Q: The target is a ribbon-helix-helix domain-containing protein from Alphaproteobacteria: MALVKQGVASLYHPPVKRSVEIAGHKTSISLEPLFWEMLRATAEAEALPINALVARIDAERIASPTPPGLASAIRLWLVARVGIGLAHDG

The starting nanobody, numbered sequentially along its chain, is: QVQLVESGGGLVQAGGSLRLSCAASGSSISNYAIGWYRQAPGKQRDFLAVILNNGNTIYADSVKGRFTISRDNAKNTAYLQMNSLKVEDTAVYYCAAITVEGGLKFYWGQGTQVTVSS

Predicted starting complex, target first:
């Protein structure tokens, strides 16, 4: 069924919760589908497992003077980095 | 394919305000997240703000509290309200339409110049 791709009201693209292992600990992360796809594409481009990329972002987050939550850090990292890398994508 | 045209740039004194518009054609912006970026001469393009299809927003720390992104899907237009402008805000400002349908893609406008004078 292709007719529901555009989001009935219940499809306000809510965050999707997934478990990711960071340094031996399972962490629950909620991200909108857009960000899960950006994370997956970035991990593939860098030849990294998703959990390794998340661990790097988490380390940068923790080093910040006022660390945001992990989901927020992932979203910001992705739009800042992926947008720059795709500036010439037409 | 969506096309974007930015407008509203110009010369403004430090402390002033500008509102940028990003008018879309060829597709509805309701199908995209919309972002604003800027690029000063000789520098990399910097992220400023993004507004998702569901209305959620993300801002770079450097502009948080000064800039506000919004969208009006009925007018097929997104906006960037810029307040308390500083000389370092001088740049070409770009909007982007962002989708994951058919793979992750960014569609860019041509940019609008913002110049902040002291």
């Amino acid at each position: 069924m292709a007719l529901v791709k555009q989001g009935v009201a219940s499809l306000y693209h809510p965050p999707v919760k997934r478990s990711v292992e960071i340094a031996g600990h399972k962490t629950s992360i909620s991200l909108e589908p857009l960000f899960w796809e950006m994370l997956r594409a970035t991990a593939e481009a860098e030849a990294l497992p998703i959990n390794a990329l998340v661990a790097r972002i988490d380390a940068e987050r923790i080093a910040s003077p006022t660390p945001p939550g992990l989901a927020s850090a992932i979203r910001l990292w992705l739009v800042a980095r992926v947008g720059i890398g795709l500036a010439h994508d037409g | 394919q969506v096309q974007l045209v930015e407008s509203g740039g110009g010369l403004v004194q430090a402390g002033g305000s500008l509102r940028l518009s990003c008018a879309a054609s060829g597709s509805s912006i309701s199908n995209y997240a919309i972002g604003w970026y800027r690029q000063a001469p000789g520098k990399q393009r910097d992220f400023l703000a993004v507004i998702l299809n569901n209305g959620n927003t993300i801002y770079a720390d450097s502009v948080k509290g000064r800039f506000t992104i919004s969208r009006d899907n009925a007018k097929n237009t997104a906006y960037l309200q810029m307040n308390s402008l500083k000389v370092e805000d001088t740049a070409v400002y770009y909007c982007a339409a962002i989708t994951v349908e058919g793979g992750l893609k960014f569609y860019w406008g041509q940019g609008t110049q913002v110049t902040v004078s002291s």

A: Every structure and binding effect here is computed rather than measured.

Q: The first trial makes Asn53→Tyr/Ile58→Val in the nanobody's CDR2. Asn53 has no steady contact, while Ile58 rests against target Phe35, Arg75 and Leu76. Does this improve binding, or is it a liability?

A: It's a predicted liability, so the starting design remains the template. No reliable binding pose emerges. Valine may underfill that patch, though the tyrosine could also be responsible.

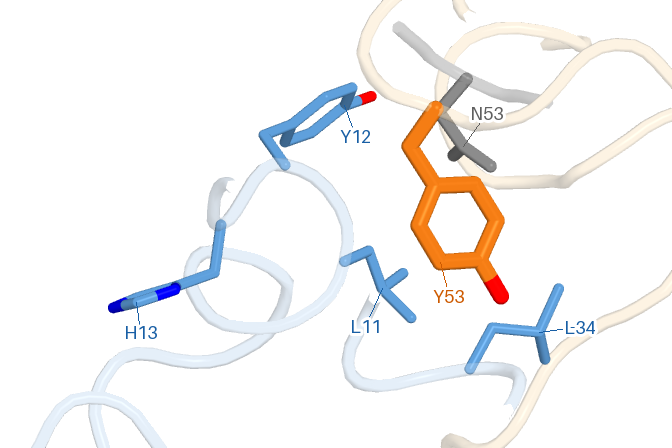
Asn53→Tyr near target Leu11, Tyr12, His13 and Leu34, with the old side chain gray, the new one orange and target residues blue. In every panel, a dashed line is a polar contact in that particular model; the text goes by what most predictions agree on, which may be fewer bonds.

Q: Would Leu52→Val/Tyr107→Trp be considered affinity-maturing? Leu52 in CDR2 meets target Glu32 and Phe35; Tyr107 in CDR3 makes no lasting contact.

A: No, it erodes predicted affinity and is dropped. The pose is uncertain, but the shorter valine might struggle to reach the target's Phe35 ring.

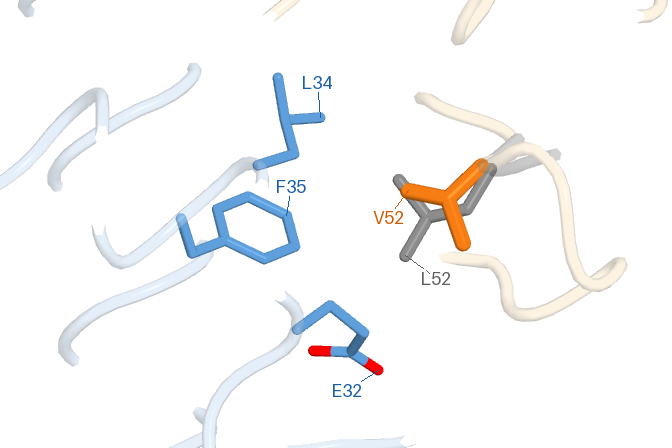
Leu52→Val, overlaid on the template's pose, beside target Glu32, Leu34 and Phe35.

Q: Should Ile58→Lys/Tyr107→Leu go into the affinity-maturation round? Of the old pair, only Ile58 holds the target, at Phe35, Arg75 and Leu76.

A: No; it seems to undermine modelled binding severely, leaving no dependable pose. Lysine would put a positive charge against greasy side chains and near the target's positive Arg75, a plausible cause.

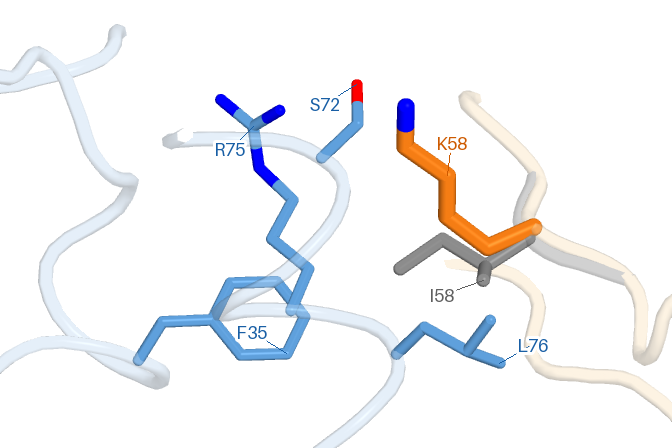
Ile58→Lys, overlaid on the template's pose, among target Phe35, Ser72, Arg75 and Leu76.

Q: Val50 in CDR2 grazes target Val79, and Leu52 lies against Glu32 and Phe35. Does Val50→Ile/Leu52→Phe help or hurt?

A: It's predicted to hurt, and the template stands. The binder can't be placed with confidence. Both changes stay hydrophobic but add bulk, so crowding is a possible explanation.

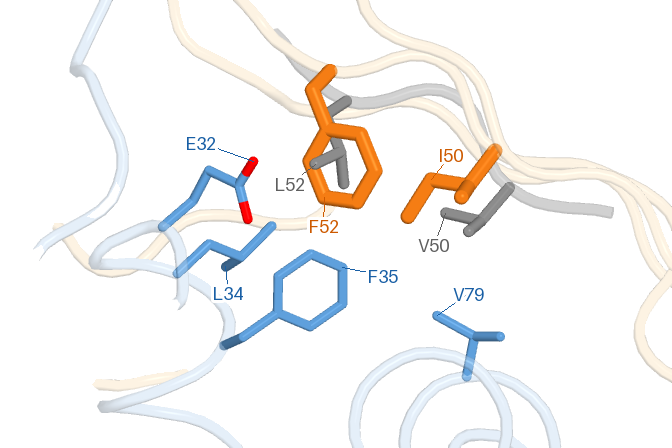
Val50→Ile/Leu52→Phe with target Glu32, Leu34, Phe35 and Val79.

Q: Would Asn54→Lys/Val100→Tyr mature affinity? Asn54 in CDR2 brushes target Tyr12 and His13, and Val100 in CDR3 sits on Leu34 and Glu37.

A: No, predicted affinity falls sharply, with no clear pose. A tyrosine ring may be too large for valine's place against the target helix, although the lysine can't be cleared of blame.

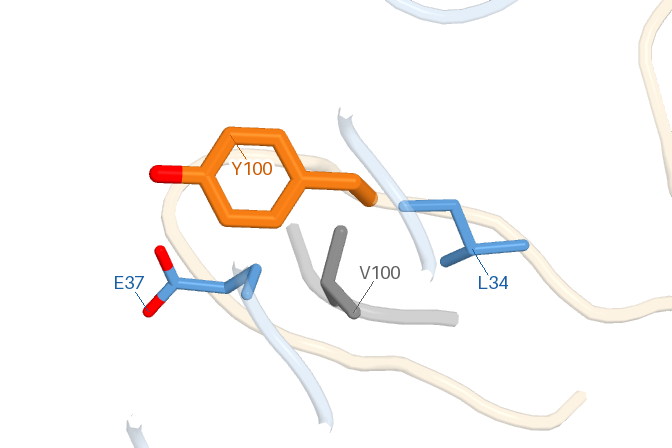
Val100→Tyr against target Leu34 and Glu37.

Q: Should Asn54→Trp/Tyr59→Arg go forward? Both CDR2 residues make only glancing contact, Asn54 with target Tyr12 and His13, Tyr59 with Leu76.

A: No; it's expected to weaken binding greatly, and the pose is unresolved. Such light contacts don't explain the loss, though the loop may need a small polar residue at 54.

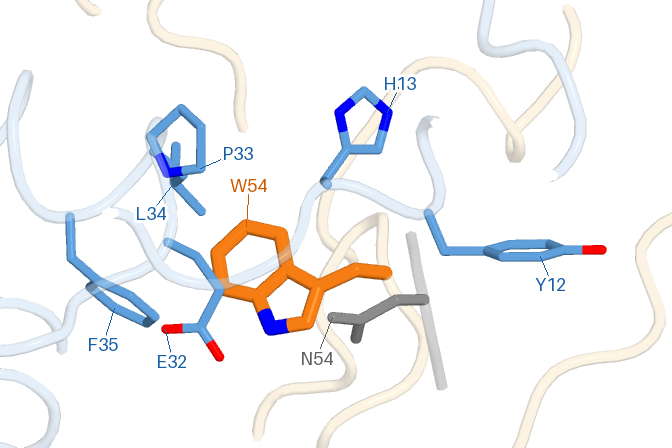
Asn54→Trp, overlaid on the template's pose, near target Tyr12, His13 and Glu32 through Phe35.

Q: Ala33 in CDR1 just reaches target Leu34, while Leu104 in CDR3 leans on Met38 and Leu86. Is Ala33→Lys/Leu104→Thr an improvement or a liability?

A: A major predicted liability, without a trustworthy pose. Lysine brings length and charge toward a leucine, and threonine offers the target's Met38 less nonpolar surface. Either could be costly.

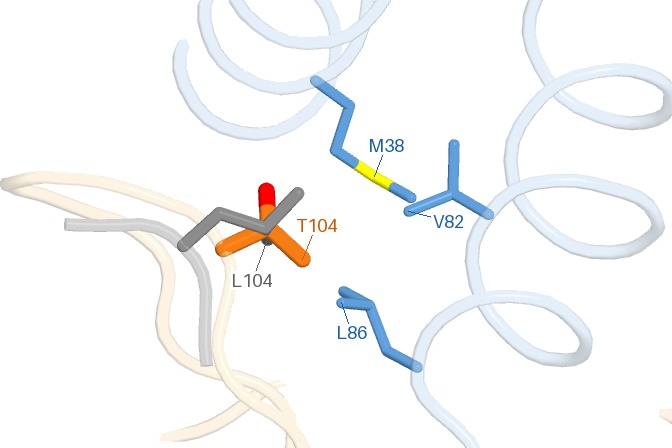
Leu104→Thr, overlaid on the template's pose, facing target Met38, Val82 and Leu86.

Q: Would Asn31→Ser/Val50→Asn count as affinity-maturing? Asn31 in CDR1 has no consistent contact, and Val50 skims target Val79.

A: No, it erodes computed affinity badly, and no convincing pose remains. A polar amide may be poorly suited beside the target's Val79, where it could lose water without gaining a hydrogen-bond partner.

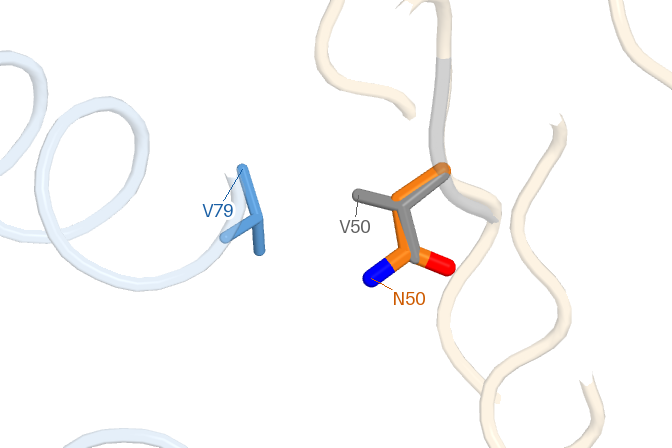
Val50→Asn, overlaid on the template's pose, next to target Val79.

Q: Should Ala33→Ser/Tyr59→Val enter the maturation round? Ala33 lightly touches target Leu34, as Tyr59 does Leu76.

A: No; modelled binding suffers heavily and the placement is unreliable. The contacts offer little explanation. These residues might matter more for the shape of the binder's own loops.

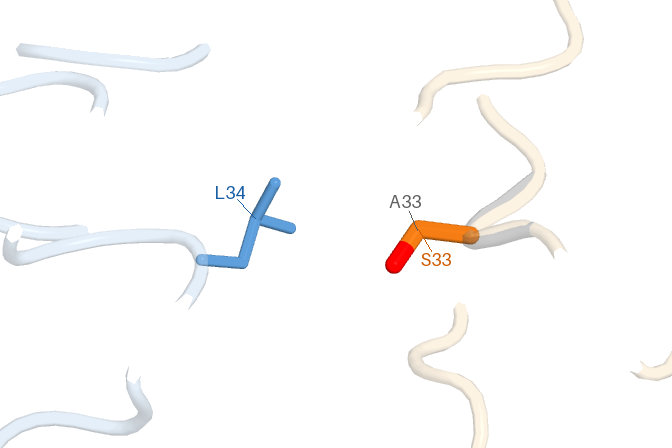
Ala33→Ser, overlaid on the template's pose, near target Leu34.

Q: Does Tyr59→Met/Val100→Thr improve binding or impair it? Tyr59 is at the edge of target Leu76, and Val100 presses on Leu34 and Glu37.

A: Neither; it's predicted to be neutral, so the template is unchanged. Met59 and Thr100 keep the same contacts. Threonine has nearly valine's shape, which suggests that fit matters more at 100 than being strictly nonpolar.

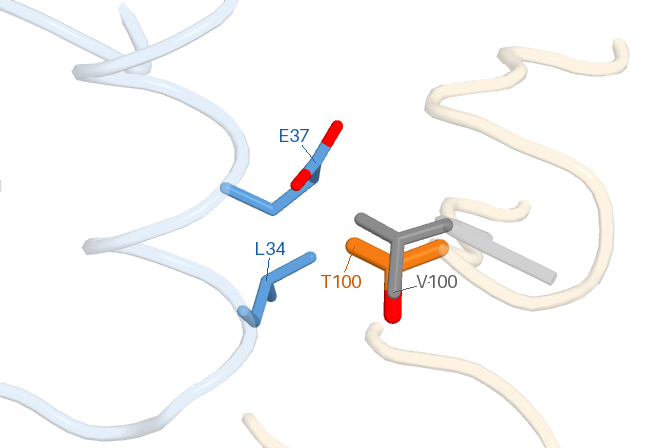
Val100→Thr against target Leu34 and Glu37.

Q: Would Asn54→Ile/Leu104→Phe mature affinity? Asn54 grazes target Tyr12 and His13, while Leu104 contacts Met38 and Leu86.

A: No, expected affinity drops steeply, with no settled pose. Phenylalanine looks chemically reasonable beside methionine, so suspicion leans toward losing Asn54, whose lysine and tryptophan variants also fare badly. No trial separates its effect.

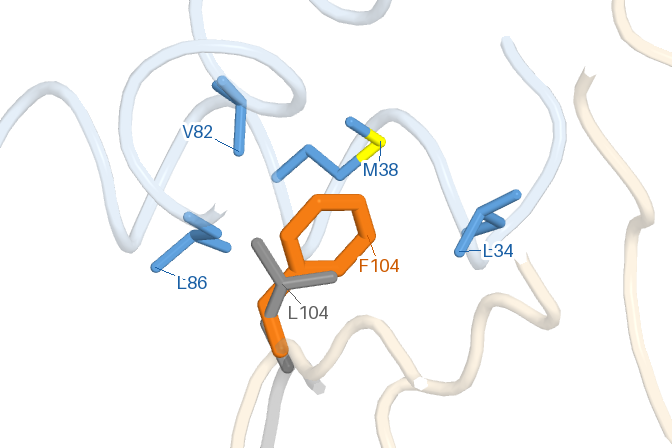
Leu104→Phe, overlaid on the template's pose, among target Leu34, Met38, Val82 and Leu86.

Q: Should Glu101→Ile/Phe106→Val, both in CDR3, go into the round? Glu101 brushes target Lys5 and Gln6, and Phe106 spans Met38, Val82, Gly83 and Leu86.

A: Yes; it seems to boost predicted binding greatly, and this becomes the template. Val106 touches only target Val82, and Ile101 has no steady partner. The pose shifts, bringing binder Tyr37 onto target Val82, Arg45 onto Gly83 and Leu104 onto Ala87, which binder Trp108 leaves. Removing the ring may let the framework settle closer to the target helix, but the two changes can't be credited separately.

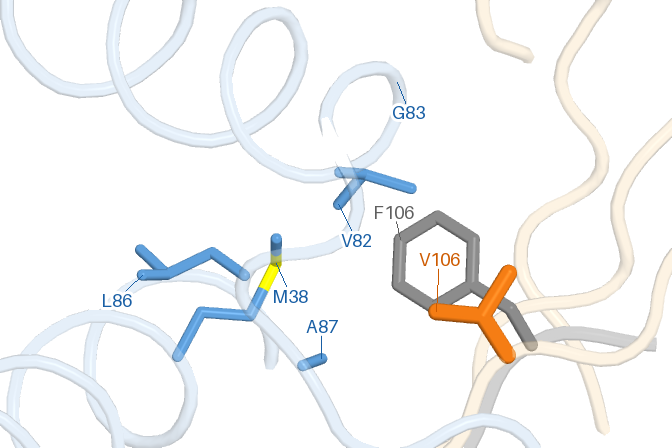
Phe106→Val with target Met38, Val82, Gly83, Leu86 and Ala87.

Q: On that template, does Ala33→Tyr/Ile58→Trp help or hurt? Ala33 skims target Leu34, and Ile58 covers Phe35, Arg75 and Leu76.

A: It's predicted to hurt considerably and isn't kept. Tyr33 now packs against target Leu34, while Trp58 retains Phe35 and Arg75 but loses Leu76. The flat indole may fit this patch less well than isoleucine, and the added contact at 33 is no guarantee of a good fit.

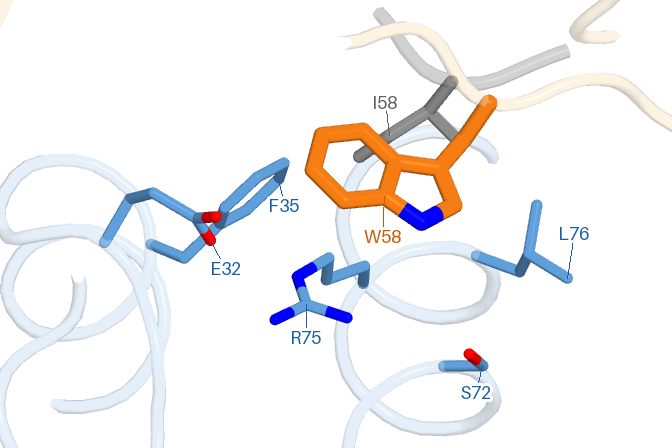
Ile58→Trp among target Glu32, Phe35, Ser72, Arg75 and Leu76.

Q: Would Asn53→Trp/Val106→Arg be considered affinity-maturing? Asn53 now just reaches target Leu11, and Val106 rests on Val82.

A: No, it erodes modelled affinity severely and leaves the pose in doubt. A long, charged arginine probably suits the small hydrophobic site at target Val82 poorly, and tryptophan may crowd CDR2.

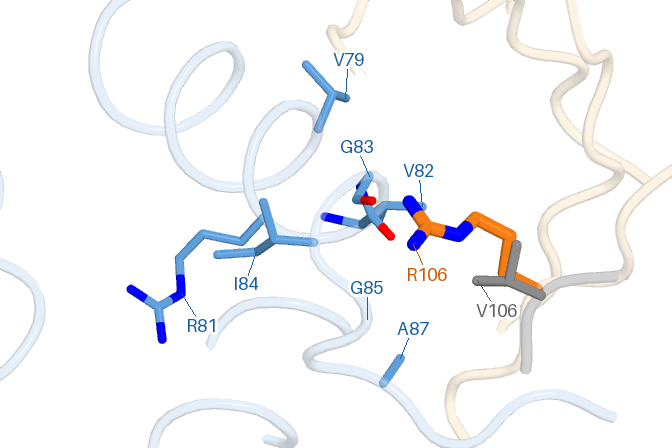
Val106→Arg, overlaid on the template's pose, along the target stretch from Val79 to Ala87.

Q: Should Val100→Asn/Val106→Leu go forward? Val100 meets target Leu34 and Glu37, and Val106 meets Val82.

A: No; it seems to undermine predicted binding. Asn100 keeps its neighbours and hydrogen-bonds to the backbone of target Pro33. Leu106 adds target Leu86 to Val82, and binder Ile98 gains Leu34. However, binder Leu104 loses target Ala87 and Tyr107 loses Gly90. The longer leucine may nudge CDR3 out of place, or the new hydrogen bond may not repay the cost of burying an amide.

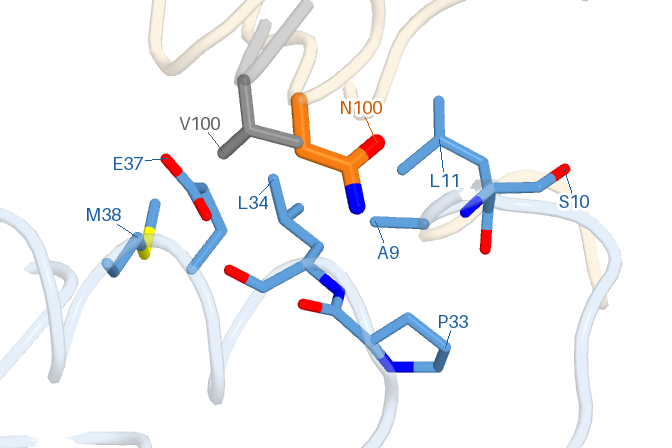
Val100→Asn near target Ala9 through Leu11, Pro33, Leu34, Glu37 and Met38.

Q: Is Leu52→Tyr/Val106→Thr an improvement or a liability? Leu52 lies on target Glu32 and Phe35, and Val106 on Val82.

A: A large predicted liability, with no credible pose. As with phenylalanine, a ring at 52 may be too bulky. Threonine would also bring a hydroxyl to the target's nonpolar Val82.

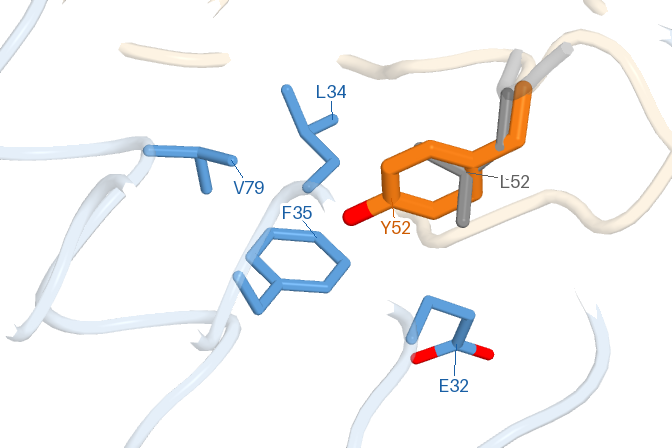
Leu52→Tyr, overlaid on the template's pose, beside target Glu32, Leu34, Phe35 and Val79.

Q: Would Leu52→Ile/Leu104→Tyr mature affinity? Leu52 contacts target Glu32 and Phe35, while Leu104 now contacts Met38, Ala41 and Ala87.

A: Yes, it matures predicted affinity and becomes the template. Ile52 keeps both partners and adds target Leu34. Tyr104 keeps Met38 and Ala41 and trades Ala87 for His88. Isoleucine's different branching may fill the site without added bulk, and tyrosine may bridge two parts of the target. Either or both could supply the gain.

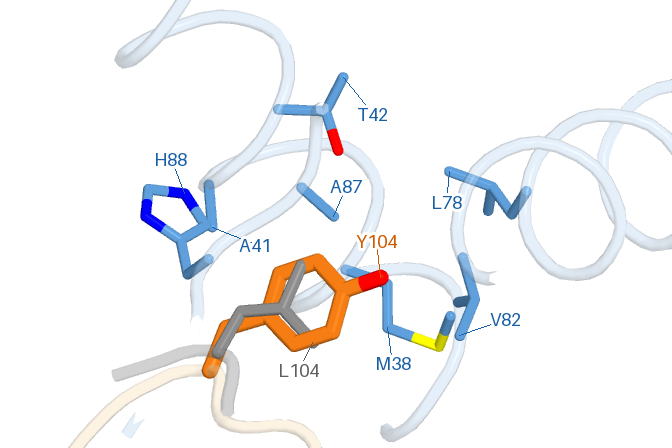
Leu104→Tyr among target Met38, Ala41, Thr42, Leu78, Val82, Ala87 and His88.

Q: Should Asn53→His/Val100→Leu go into the round? Asn53 now rests against target Tyr12, and Val100 against Leu34 and Glu37.

A: No; computed binding deteriorates sharply, and the pose is uncertain. Leucine may exceed the room at 100, where only valine-sized threonine has been tolerated. Histidine is also the third ring at 53 to accompany a loss.

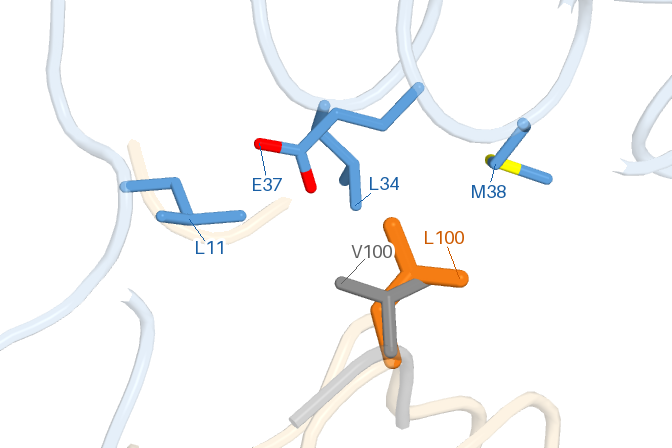
Val100→Leu near target Leu11, Leu34, Glu37 and Met38.

Q: Does Asn53→Met/Tyr104→Met improve binding, or is it a liability? Asn53 touches target Tyr12, and Tyr104 touches Met38, Ala41 and His88.

A: Neither; the prediction is neutral, and the template stays. Met53 reaches target Leu11 and Leu34 as well as Tyr12, while Met104 holds Met38 and Ala41 but gives up His88. A gain may offset a loss, or both sites may simply accept flexible methionine.

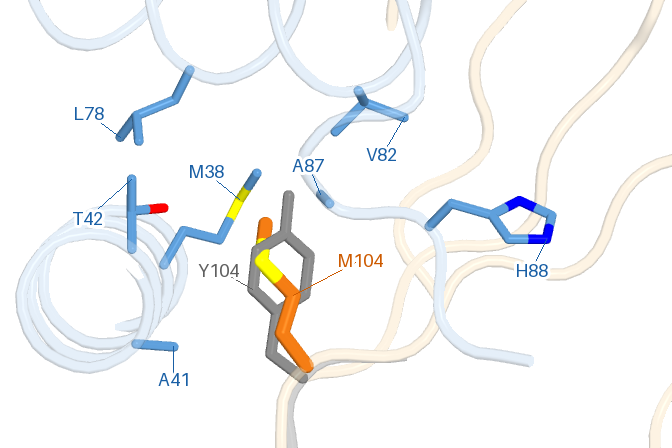
Tyr104→Met among target Met38, Ala41, Thr42, Leu78, Val82, Ala87 and His88.

Q: Which design comes out best overall?

A: The one carrying Leu52→Ile/Glu101→Ile/Leu104→Tyr/Phe106→Val, which has a confidently modelled interface and is predicted to bind far better than the start: QVQLVESGGGLVQAGGSLRLSCAASGSSISNYAIGWYRQAPGKQRDFLAVIINNGNTIYADSVKGRFTISRDNAKNTAYLQMNSLKVEDTAVYYCAAITVIGGYKVYWGQGTQVTVSS

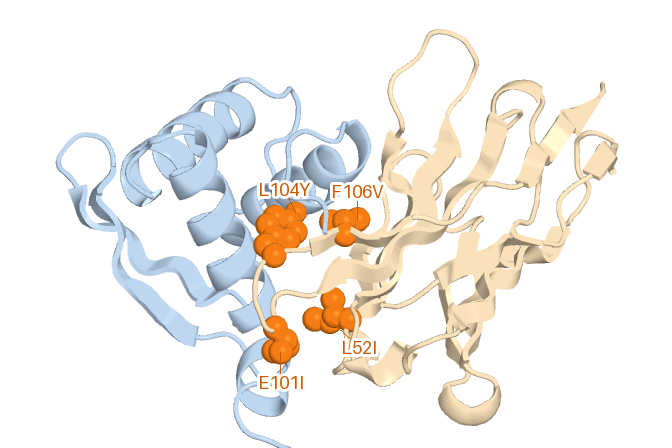
The final complex, with the target pale blue, the binder pale orange and the changed side chains as orange spheres.

Q: What does this target want from a binder?

A: The predictions favor closely fitted, mostly hydrophobic side chains against its helices. In CDR2, Ile52 and Ile58 cover target Leu34, Phe35, Arg75 and Leu76. In CDR3, they favor valine or threonine at 100 against target Leu34 and Glu37, tyrosine or perhaps methionine at 104 against Met38 and Ala41, and compact valine at 106 against Val82. Binder Ile98 also meets target Met38 and Val82, and Ile101 ends up on Val8 and Leu11.

Framework Tyr37, Arg45, Phe47 and Trp108 hold the target helix from Val79 to Gly83, with Tyr37 hydrogen-bonding to the Val79 backbone. Binder Asn31 and Asn54 add hydrogen bonds with target Tyr12, and the predictions favor keeping Asn54, along with Ala33 and Val50.

They disfavor rings at binder positions 52, 53, 58 and 100, charge at 58 or 106, and larger or more polar replacements for Val106. Because every change comes in a pair, these preferences are inferences, but together they point to fit mattering more than extra contacts.